Student: This site on a DUF86 domain-containing protein from Euryarchaeota mixes charged side chains with aromatic and aliphatic ones, spread over helices and loops. How does an antibody Fv complement all that at once?

The target is: MREYRLFLADIVEAIDEIEDFTSGMDFTEFLNDRKTQKAVVKNIEIIGEAAKNVPDEIKASYPDIPWRVIVGMRDRLAHGYFGIDYVIVWDVVGNRLIGLRDSIRAILVEID

The starting Fv is: VH: QVQLQESGPGLVKPSQTLSLTCSFSGFSLSPDEYDDGWIRQPSGKGLEWLAYIQYLNRKRYNPSLKSRLTISKDTSKNQVSLKITSVTAADTAVYFCARGKIAFFSYWGQGTLVTVSS VL: DIQMTQSTSSLSASVGDRVTITCRASQRSKHFVAWYQQKPGKAVKLLIYYAFVLESGVPSRFSGSGSGTDYTLTISSLQQEDFATYFCQQQYKGVFTFGQGTKLEIK

Predicted structure:
Amino acid sequence: MREYRLFLADIVEAIDEIEDFTSGMDFTEFLNDRKTQKAVVKNIEIIGEAAKNVPDEIKASYPDIPWRVIVGMRDRLAHGYFGIDYVIVWDVVGNRLIGLRDSIRAILVEID
Amino acid sequence: QVQLQESGPGLVKPSQTLSLTCSFSGFSLSPDEYDDGWIRQPSGKGLEWLAYIQYLNRKRYNPSLKSRLTISKDTSKNQVSLKITSVTAADTAVYFCARGKIAFFSYWGQGTLVTVSS
Amino acid sequence: DIQMTQSTSSLSASVGDRVTITCRASQRSKHFVAWYQQKPGKAVKLLIYYAFVLESGVPSRFSGSGSGTDYTLTISSLQQEDFATYFCQQQYKGVFTFGQGTKLEIK
Repeated sequence: MREYRLFLADIVEAIDEIEDFTSGMDFTEFLNDRKTQKAVVKNIEIIGEAAKNVPDEIKASYPDIPWRVIVGMRDRLAHGYFGIDYVIVWDVVGNRLIGLRDSIRAILVEID
Repeated sequence: QVQLQESGPGLVKPSQTLSLTCSFSGFSLSPDEYDDGWIRQPSGKGLEWLAYIQYLNRKRYNPSLKSRLTISKDTSKNQVSLKITSVTAADTAVYFCARGKIAFFSYWGQGTLVTVSS
Repeated sequence: DIQMTQSTSSLSASVGDRVTITCRASQRSKHFVAWYQQKPGKAVKLLIYYAFVLESGVPSRFSGSGSGTDYTLTISSLQQEDFATYFCQQQYKGVFTFGQGTKLEIK
């Protein structure tokens, strides 16, 4: 079994969970839902760790995917020393993850 | 100090392709960590979004113009470019580039006028 | 299909007035709304994003509010430098749509 396929699947699953957890929410509702905030941040950490474990050879085959930025996604959420910036978390959730999921799904289709 | 500078032809004949380039300087993050986009404004009119490229490399286009637009980004040159094919007088406008981190444009260029005329 | 409507094209006010500019989205926005200021000869300036978050360096007299389809920009005490054109903008499913603009003029 190709181990890196499992990491790609983990990215898709983490994005699917984030979408499920935030379904029907607006930004004010998200800011007031500490449990959902923590679950979303944890899944973003999973995305970054899974992307880190994708072999460099595979990343080189898909250069249009910004692997370095995906690996650093959790660090993007931090606004300095003092914690998570939930404005940035909401931007990632609302505007970024669907495109990433589409790209990773396309890889999974190609290698199957 | 951050800067955005649009570069364009000034005058373009109808049916030709309009090519625009925006050069960035003074930004603290790598070019691939920003969203970059193009907006235009015909004289005396409102703002019309044309295209952008997200930091995860997703390209998005104004649906009414999508068939004529191509956005590209050269991270090694810290530049973003737009092409508009088959231009008409309706494409005469001031063209702005813009950059941001959060799907909204924190930084805008001063704009460059492009006139489409025979 | 996706529209942001600023029904007021111009608005007259005096220095010191409280001014409210409104914008209606054709689709429910989840607060993906921004407000921009445009002055002749100046770069466009982001004022408010996510409906109510003040951009760094923007004076605190500016504020945003709203939810669903209805959004407002408020200037609590109008200053001379605030006479400009104001645009709302929605991001919805990756499409960016600007309102028509509201020109704020000296009364």

Tutor: We can compare mutations step by step, each time against the template, the best design so far. Every structure, and every gain, loss or lack of change, is computed rather than measured. H: and L: mark the antibody's heavy and light chains, target residues have no prefix, and numbering is sequential along each chain.

Student: The first step puts valine in place of H:Ile102, which rests against Asp91, and isoleucine in place of L:Phe32, which lies on Trp90 and Gly94. What happens?

Tutor: The pair is predicted to impair binding, so the template stays. No reliable pose emerges, leaving no contacts to explain the loss.

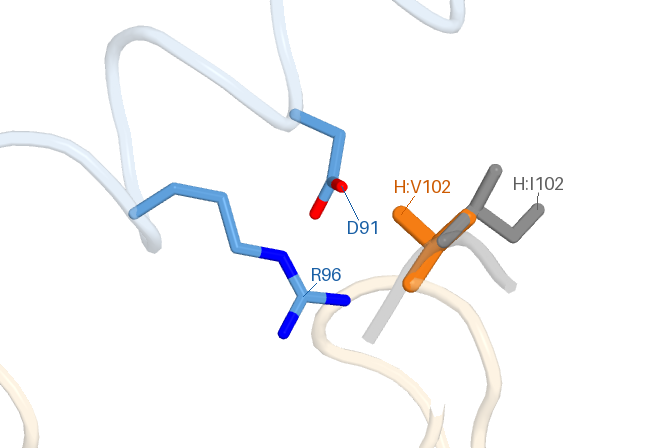
Valine in place of H:Ile102 near Asp91 and Arg96, with the old side chain gray, the new one orange and target residues blue. The close-ups each come from a single predicted structure, whose polar contacts are dashed; the text goes by what most predictions agree on, which may be fewer bonds.

Student: What about arginine in place of L:Lys30, a CDR-L1 residue that touches Asp26?

Tutor: The modelled interaction gets much stronger, and this becomes the template. Arginine hydrogen-bonds to the backbone of Thr22 and Met25 and lies against Met25, Asp26 and Trp90, while its own backbone bonds to Trp90. Its broad guanidinium group can probably bridge backbone carbonyls in a way that lysine's amine cannot.

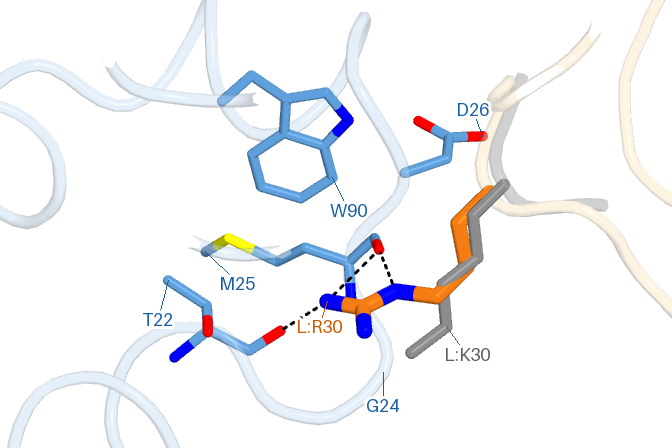
Arginine in place of L:Lys30, with Thr22, Gly24, Met25, Asp26 and Trp90.

Student: Next door, L:His31 now touches Asp26, Phe27 and Thr28 and bonds to the backbone of the latter two. Suppose glutamine takes its place?

Tutor: That is predicted to improve binding, and it is kept. Glutamine preserves those backbone bonds and adds one to the Thr28 side chain, which plausibly outweighs the loss of the L:Arg30 bond to Trp90.

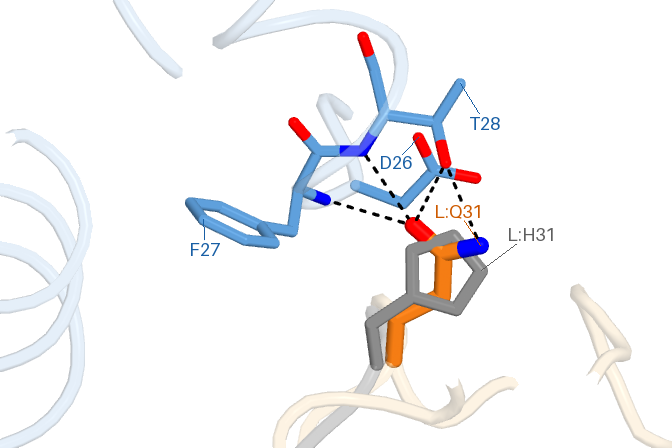
Glutamine in place of L:His31, beside Asp26, Phe27 and Thr28.

Student: And arginine in place of H:Ile102, against Asp91, together with methionine in place of L:Phe52, which covers Phe27 and Leu31?

Tutor: The modelled interaction gets weaker, so neither is kept. Arginine forms a salt bridge with Asp91, but methionine misses Leu31, and H:Glu33 and H:Tyr55 lose contacts with Arg76. The new charge pair apparently cannot repay those losses.

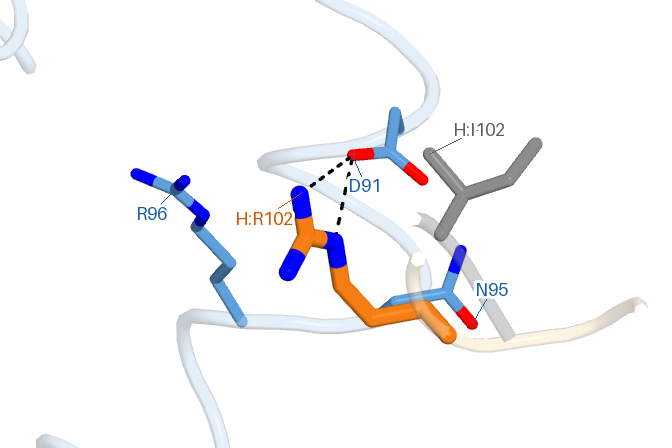
Arginine in place of H:Ile102 near Asp91, Asn95 and Arg96, with the old binder overlaid on the new pose.

Student: L:Arg30 bonds to the backbone of Thr22 and Met25 and touches Asp26 and Trp90. How does isoleucine do in its place?

Tutor: It is predicted to impair binding, and arginine stays. Only the Asp26 contact survives. A hydrocarbon side chain cannot donate hydrogen bonds, which is the likely cost.

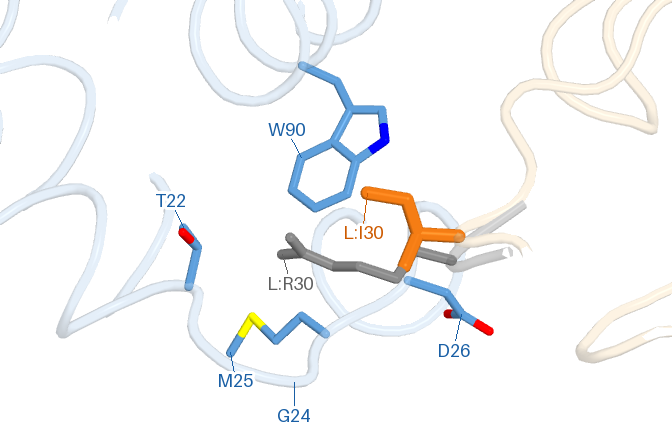
Isoleucine in place of L:Arg30, with Thr22, Met25, Asp26 and Trp90.

Student: Take aspartate in place of H:Glu33 and glycine in place of H:Lys101. Both original residues bond to Arg76 through their backbones.

Tutor: Here the modelled interaction gets far weaker, and the template is unchanged. Aspartate forms salt bridges with Arg68 and Arg76, but H:Asp32 loses its bridge to Arg68 and glycine makes no lasting contact. Glycine may also loosen CDR-H3, though the two effects cannot be separated.

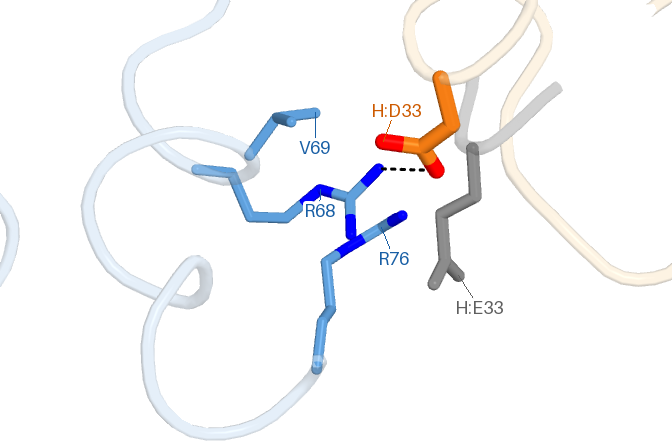
Aspartate in place of H:Glu33, near Arg68, Val69 and Arg76.

Student: What does leucine do in place of L:Phe52, over Phe27 and Leu31?

Tutor: Predicted binding is about the same, so phenylalanine remains. Leucine keeps Phe27 and gives up Leu31, while L:Gln31 and L:Val53 gain contact with Phe27, perhaps making up the difference.

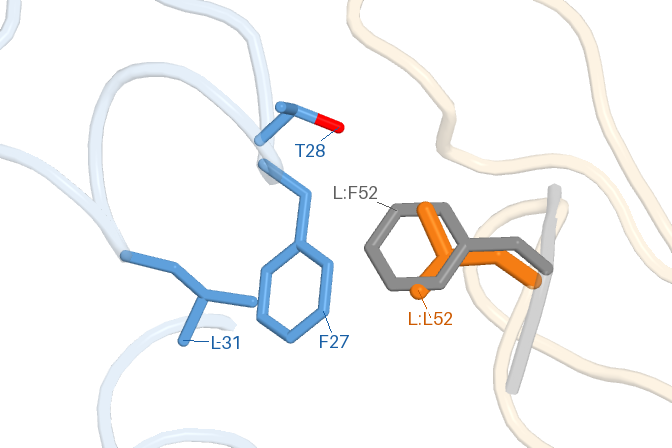
Leucine in place of L:Phe52, with Phe27, Thr28 and Leu31.

Student: Now serine in place of H:Arg58, which lies against Gly99, with isoleucine in place of L:Phe32, on Trp90 and Gly94?

Tutor: Together they are predicted to impair binding and are dropped. Serine only grazes Gly99, and isoleucine hardly reaches Trp90, Gly94 or Asn95. Both smaller side chains seem to leave space unfilled.

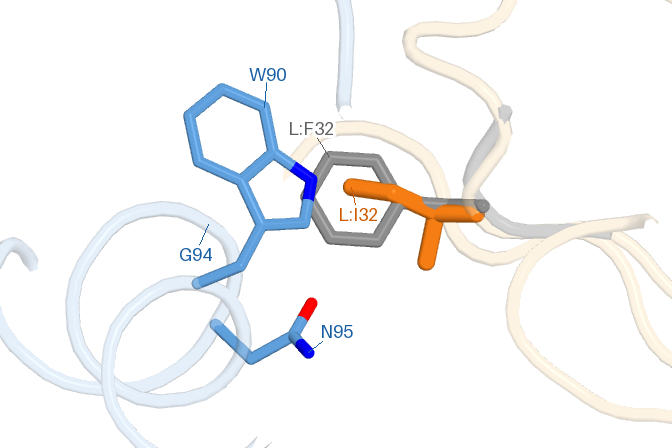
Isoleucine in place of L:Phe32, near Trp90, Gly94 and Asn95.

Student: Suppose leucine goes in place of L:Phe32, at that same patch, and tyrosine in place of L:Phe52, by Phe27 and Leu31.

Tutor: The modelled interaction gets much weaker, and the template stands. The pose is too uncertain to show why. Every step replacing L:Phe32 has fared worse, suggesting that its flat ring matters, but each included another mutation.

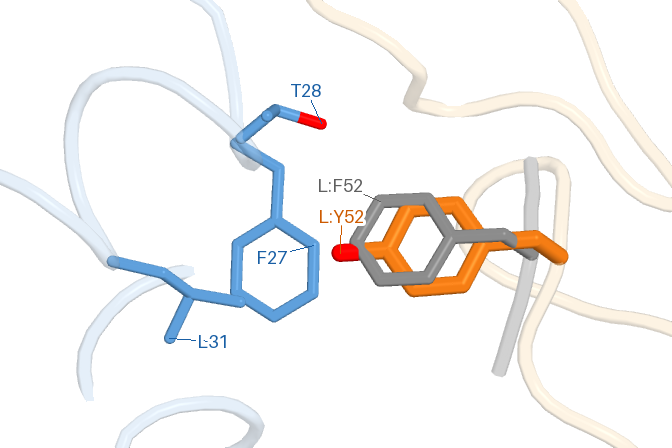
Tyrosine in place of L:Phe52, with Phe27, Thr28 and Leu31.

Student: In CDR-H2, what about asparagine in place of H:Gln54 and valine in place of H:Asn57? The originals bond to the backbone of Asn95 and Asp64, respectively.

Tutor: This pair is predicted to improve binding, and both enter the template. Those bonds disappear, and asparagine only brushes Asn95 and Arg96. However, valine settles against Pro66, and H:Tyr52 gains a hydrogen bond to Arg96. A nonpolar neighbor should suit the proline ring, although either mutation could be responsible.

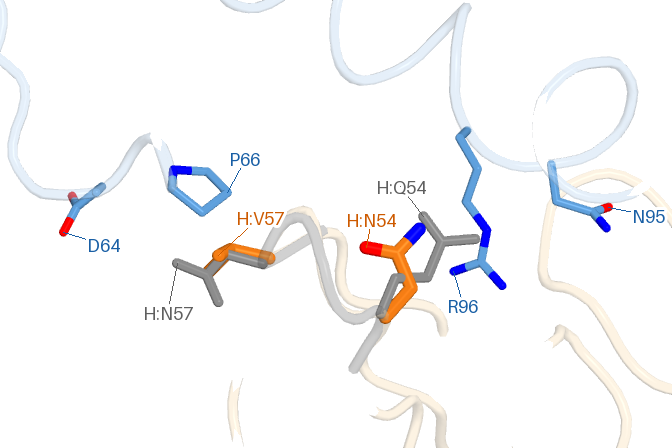
Valine in place of H:Asn57 and asparagine in place of H:Gln54, with Asp64, Pro66, Asn95 and Arg96.

Student: Next is glutamate in place of H:Asp35, which forms a salt bridge with Arg96, plus leucine in place of H:Tyr55, which contacts Val69, Arg76 and Arg96.

Tutor: They are predicted to impair binding severely, so neither carries forward. Glutamate keeps the bridge but comes close to the negative Asp91, and leucine trades the tyrosine's partners for Pro66. Charge repulsion and the loss of a broad aromatic surface probably both contribute.

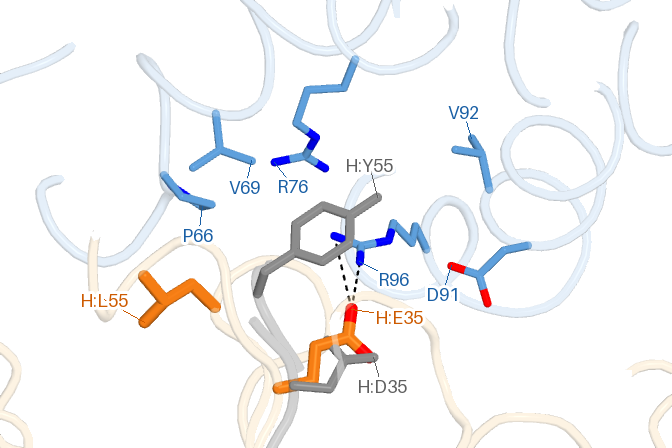
Leucine in place of H:Tyr55 and glutamate in place of H:Asp35, with Pro66, Val69, Arg76, Asp91 and Arg96.

Student: H:Arg58 currently touches Gly99 and bonds to Ser103, while L:Gln91 bonds to Asn95. What follows from isoleucine in place of the first and valine in place of the second?

Tutor: The modelled interaction gets stronger, giving a new template. Isoleucine stays against Gly99, valine scarcely meets Asn95, and both hydrogen bonds go, as does a salt bridge from H:Glu33 to Arg68. The contacts don't explain this gain.

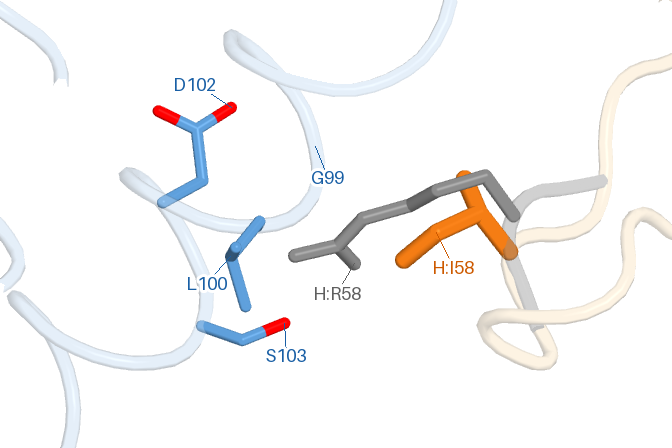
Isoleucine in place of H:Arg58, near Gly99, Leu100, Asp102 and Ser103.

Student: How about asparagine in place of L:Gln31? The glutamine touches Asp26 and bonds to the Thr28 side chain and the backbone of Phe27 and Thr28.

Tutor: That mutation is predicted to impair binding, so glutamine stays. Asparagine touches Asp26 and Phe27 and still bonds to the Phe27 backbone, but loses Thr28. Its amide, one methylene closer to the main chain, probably falls short, and new backbone bonds from L:Arg30 do not appear to compensate.

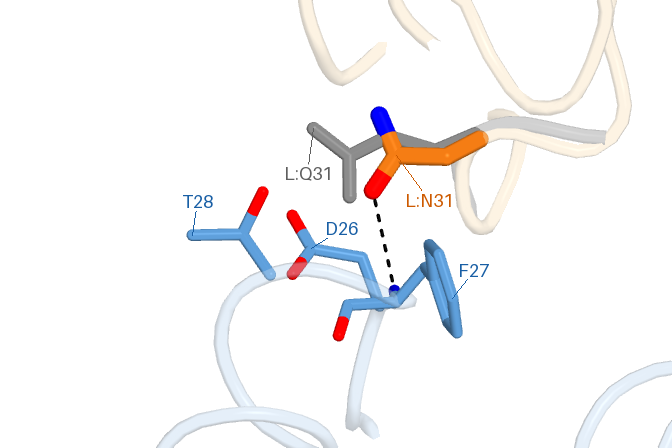
Asparagine in place of L:Gln31, beside Asp26, Phe27 and Thr28.

Student: And glutamine in place of H:Arg60, which just skims Gly99, with threonine in place of H:Ile102, against Asp91?

Tutor: With these, the modelled interaction gets weaker, and both are set aside. Glutamine grazes Ile98 and threonine still meets Asp91. L:Tyr50 exchanges its bonds to the backbone of Val87 and Asp91 for one to the Asp91 side chain, and L:Lys93 leaves Ile98. The cost may lie in those indirect shifts.

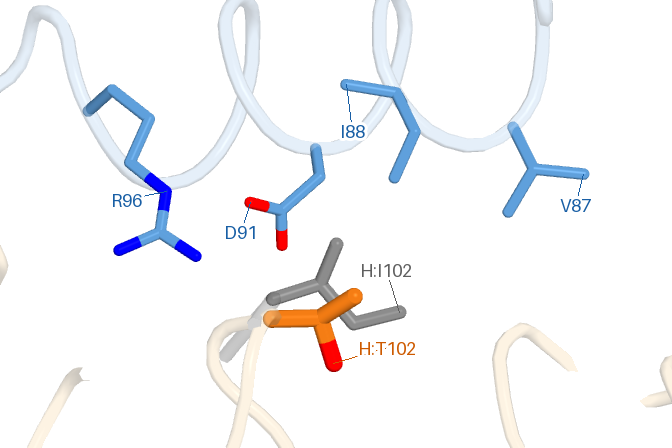
Threonine in place of H:Ile102, with Val87, Ile88, Asp91 and Arg96.

Student: Consider glutamine in place of H:Lys101, whose backbone bonds to Arg76, and tryptophan in place of L:Arg30, which bonds to the backbone of Thr22 and Met25.

Tutor: The combination is predicted to impair binding greatly and is not adopted. Glutamine retains the Arg76 bond, whereas tryptophan leans on Gly24 and Met25 without arginine's hydrogen bonds. That points toward the light chain, though removing lysine's charge could matter too.

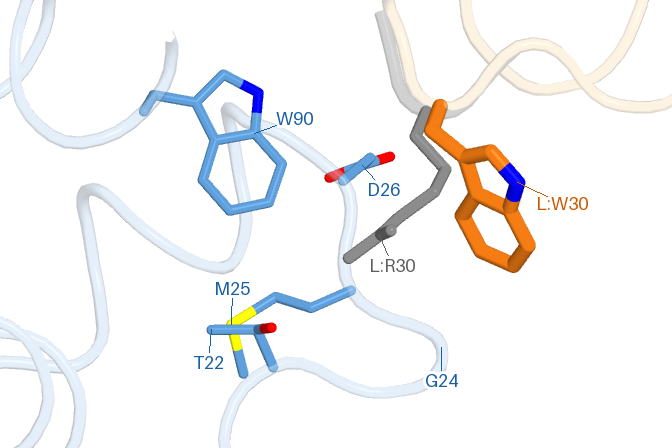
Tryptophan in place of L:Arg30, near Thr22, Gly24, Met25, Asp26 and Trp90.

Student: What if tyrosine goes in place of L:Arg30, at that same stretch of backbone, with threonine in place of H:Asp32, the salt-bridge partner of Arg68?

Tutor: The modelled interaction gets far weaker, leaving the template as it is. Tyrosine touches Gly24 and Asp26 without the backbone bonds, and threonine finds no steady partner. Losing polar anchors on both chains is the likely reason.

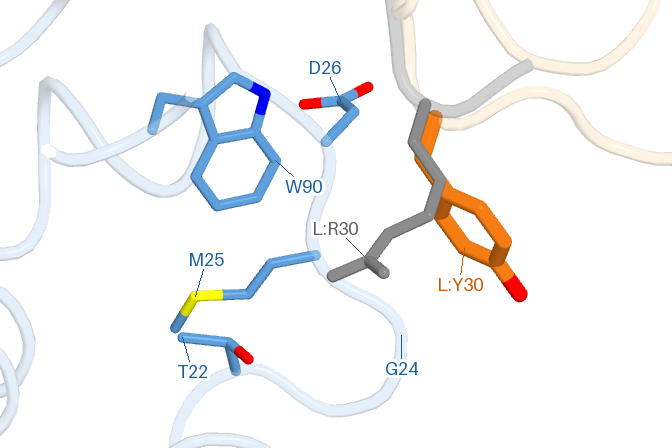
Tyrosine in place of L:Arg30, with Thr22, Gly24, Met25, Asp26 and Trp90.

Student: Then there is leucine in place of both H:Asn54, which lightly touches Asn95 and Arg96, and L:Phe52, on Phe27 and Leu31.

Tutor: Predicted binding hardly changes, and the template is retained. H:Leu54 rests against Arg96 as H:Leu56 loses that contact, and L:Leu52 only brushes Thr28. Gains and losses may roughly cancel.

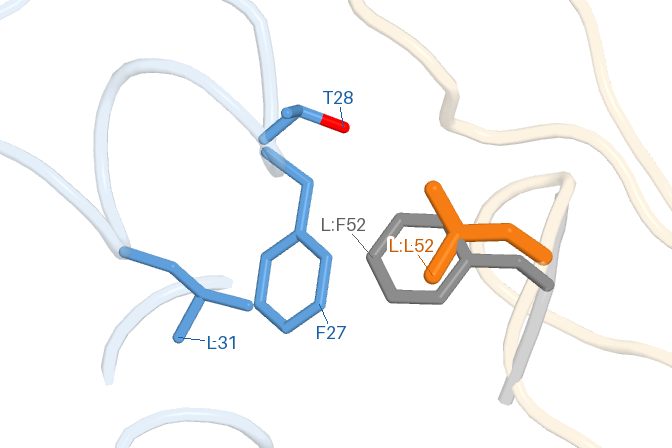
Leucine in place of L:Phe52, near Phe27, Thr28 and Leu31.

Student: What about glutamate in place of H:Ile58, against Gly99, and asparagine in place of H:Ile102, against Asp91?

Tutor: These are predicted to impair binding, and neither is kept. Glutamate still meets Gly99, but asparagine makes only glancing contact with Ile88, Asp91 and Arg96. Its neighbors H:Lys101 and H:Ala103 lose their backbone bonds to Arg76 and Asp91, so H:Ile102 may help position that loop.

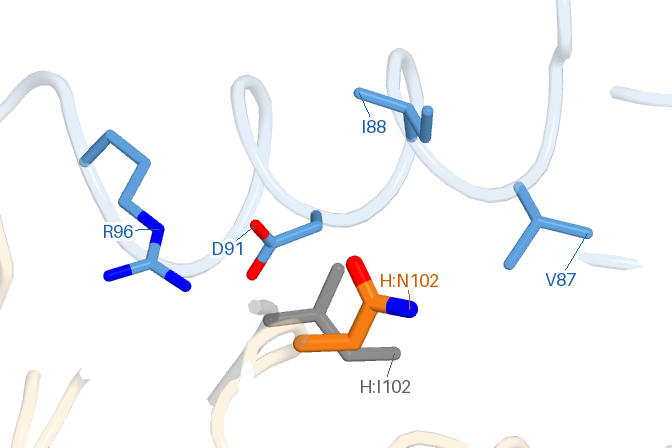
Asparagine in place of H:Ile102, with Val87, Ile88, Asp91 and Arg96.

Student: Which design comes out best overall?

Tutor: The current template, which is predicted to bind far more strongly than the start. It carries forward L:Arg30, L:Gln31, L:Val91, H:Asn54, H:Val57 and H:Ile58.

Its sequence is: VH: QVQLQESGPGLVKPSQTLSLTCSFSGFSLSPDEYDDGWIRQPSGKGLEWLAYINYLVIKRYNPSLKSRLTISKDTSKNQVSLKITSVTAADTAVYFCARGKIAFFSYWGQGTLVTVSS VL: DIQMTQSTSSLSASVGDRVTITCRASQRSRQFVAWYQQKPGKAVKLLIYYAFVLESGVPSRFSGSGSGTDYTLTISSLQQEDFATYFCQQVYKGVFTFGQGTKLEIK

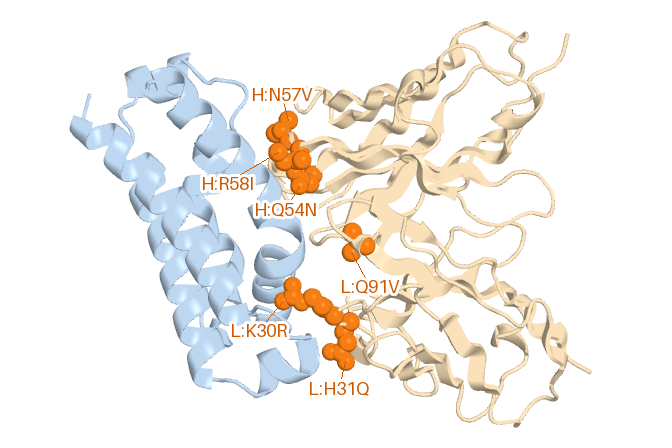
The whole final complex, with the target pale blue, the binder pale orange and side chains that differ from the start as orange spheres.

Student: So what does this target want from a binder?

Tutor: The predictions most clearly favor long hydrogen-bonding side chains facing the stretch from Thr22 to Thr28. Single mutations support both L:Arg30, over lysine or isoleucine, and L:Gln31, over histidine or asparagine.

Paired mutations give less certain guidance. They favor aromatic rings at L:Phe32, against Trp90 and Gly94, and at H:Tyr55, among Val69, Arg76 and Arg96. They also favor short acids at H:Asp32 and H:Asp35, opposite Arg68 and Arg96, and branched nonpolar residues at H:Val57, H:Ile58 and H:Ile102, against Pro66, Gly99 and Asp91. L:Tyr50 contacts the target broadly but is never varied, while L:Phe52 tolerates leucine.

The predictions argue against shrinking L:Phe32 or H:Tyr55, pushing an acid toward Asp91, and replacing H:Lys101 or H:Ile102. They also caution against judging a mutation by a new salt bridge alone, since neighboring contacts can be lost as it forms.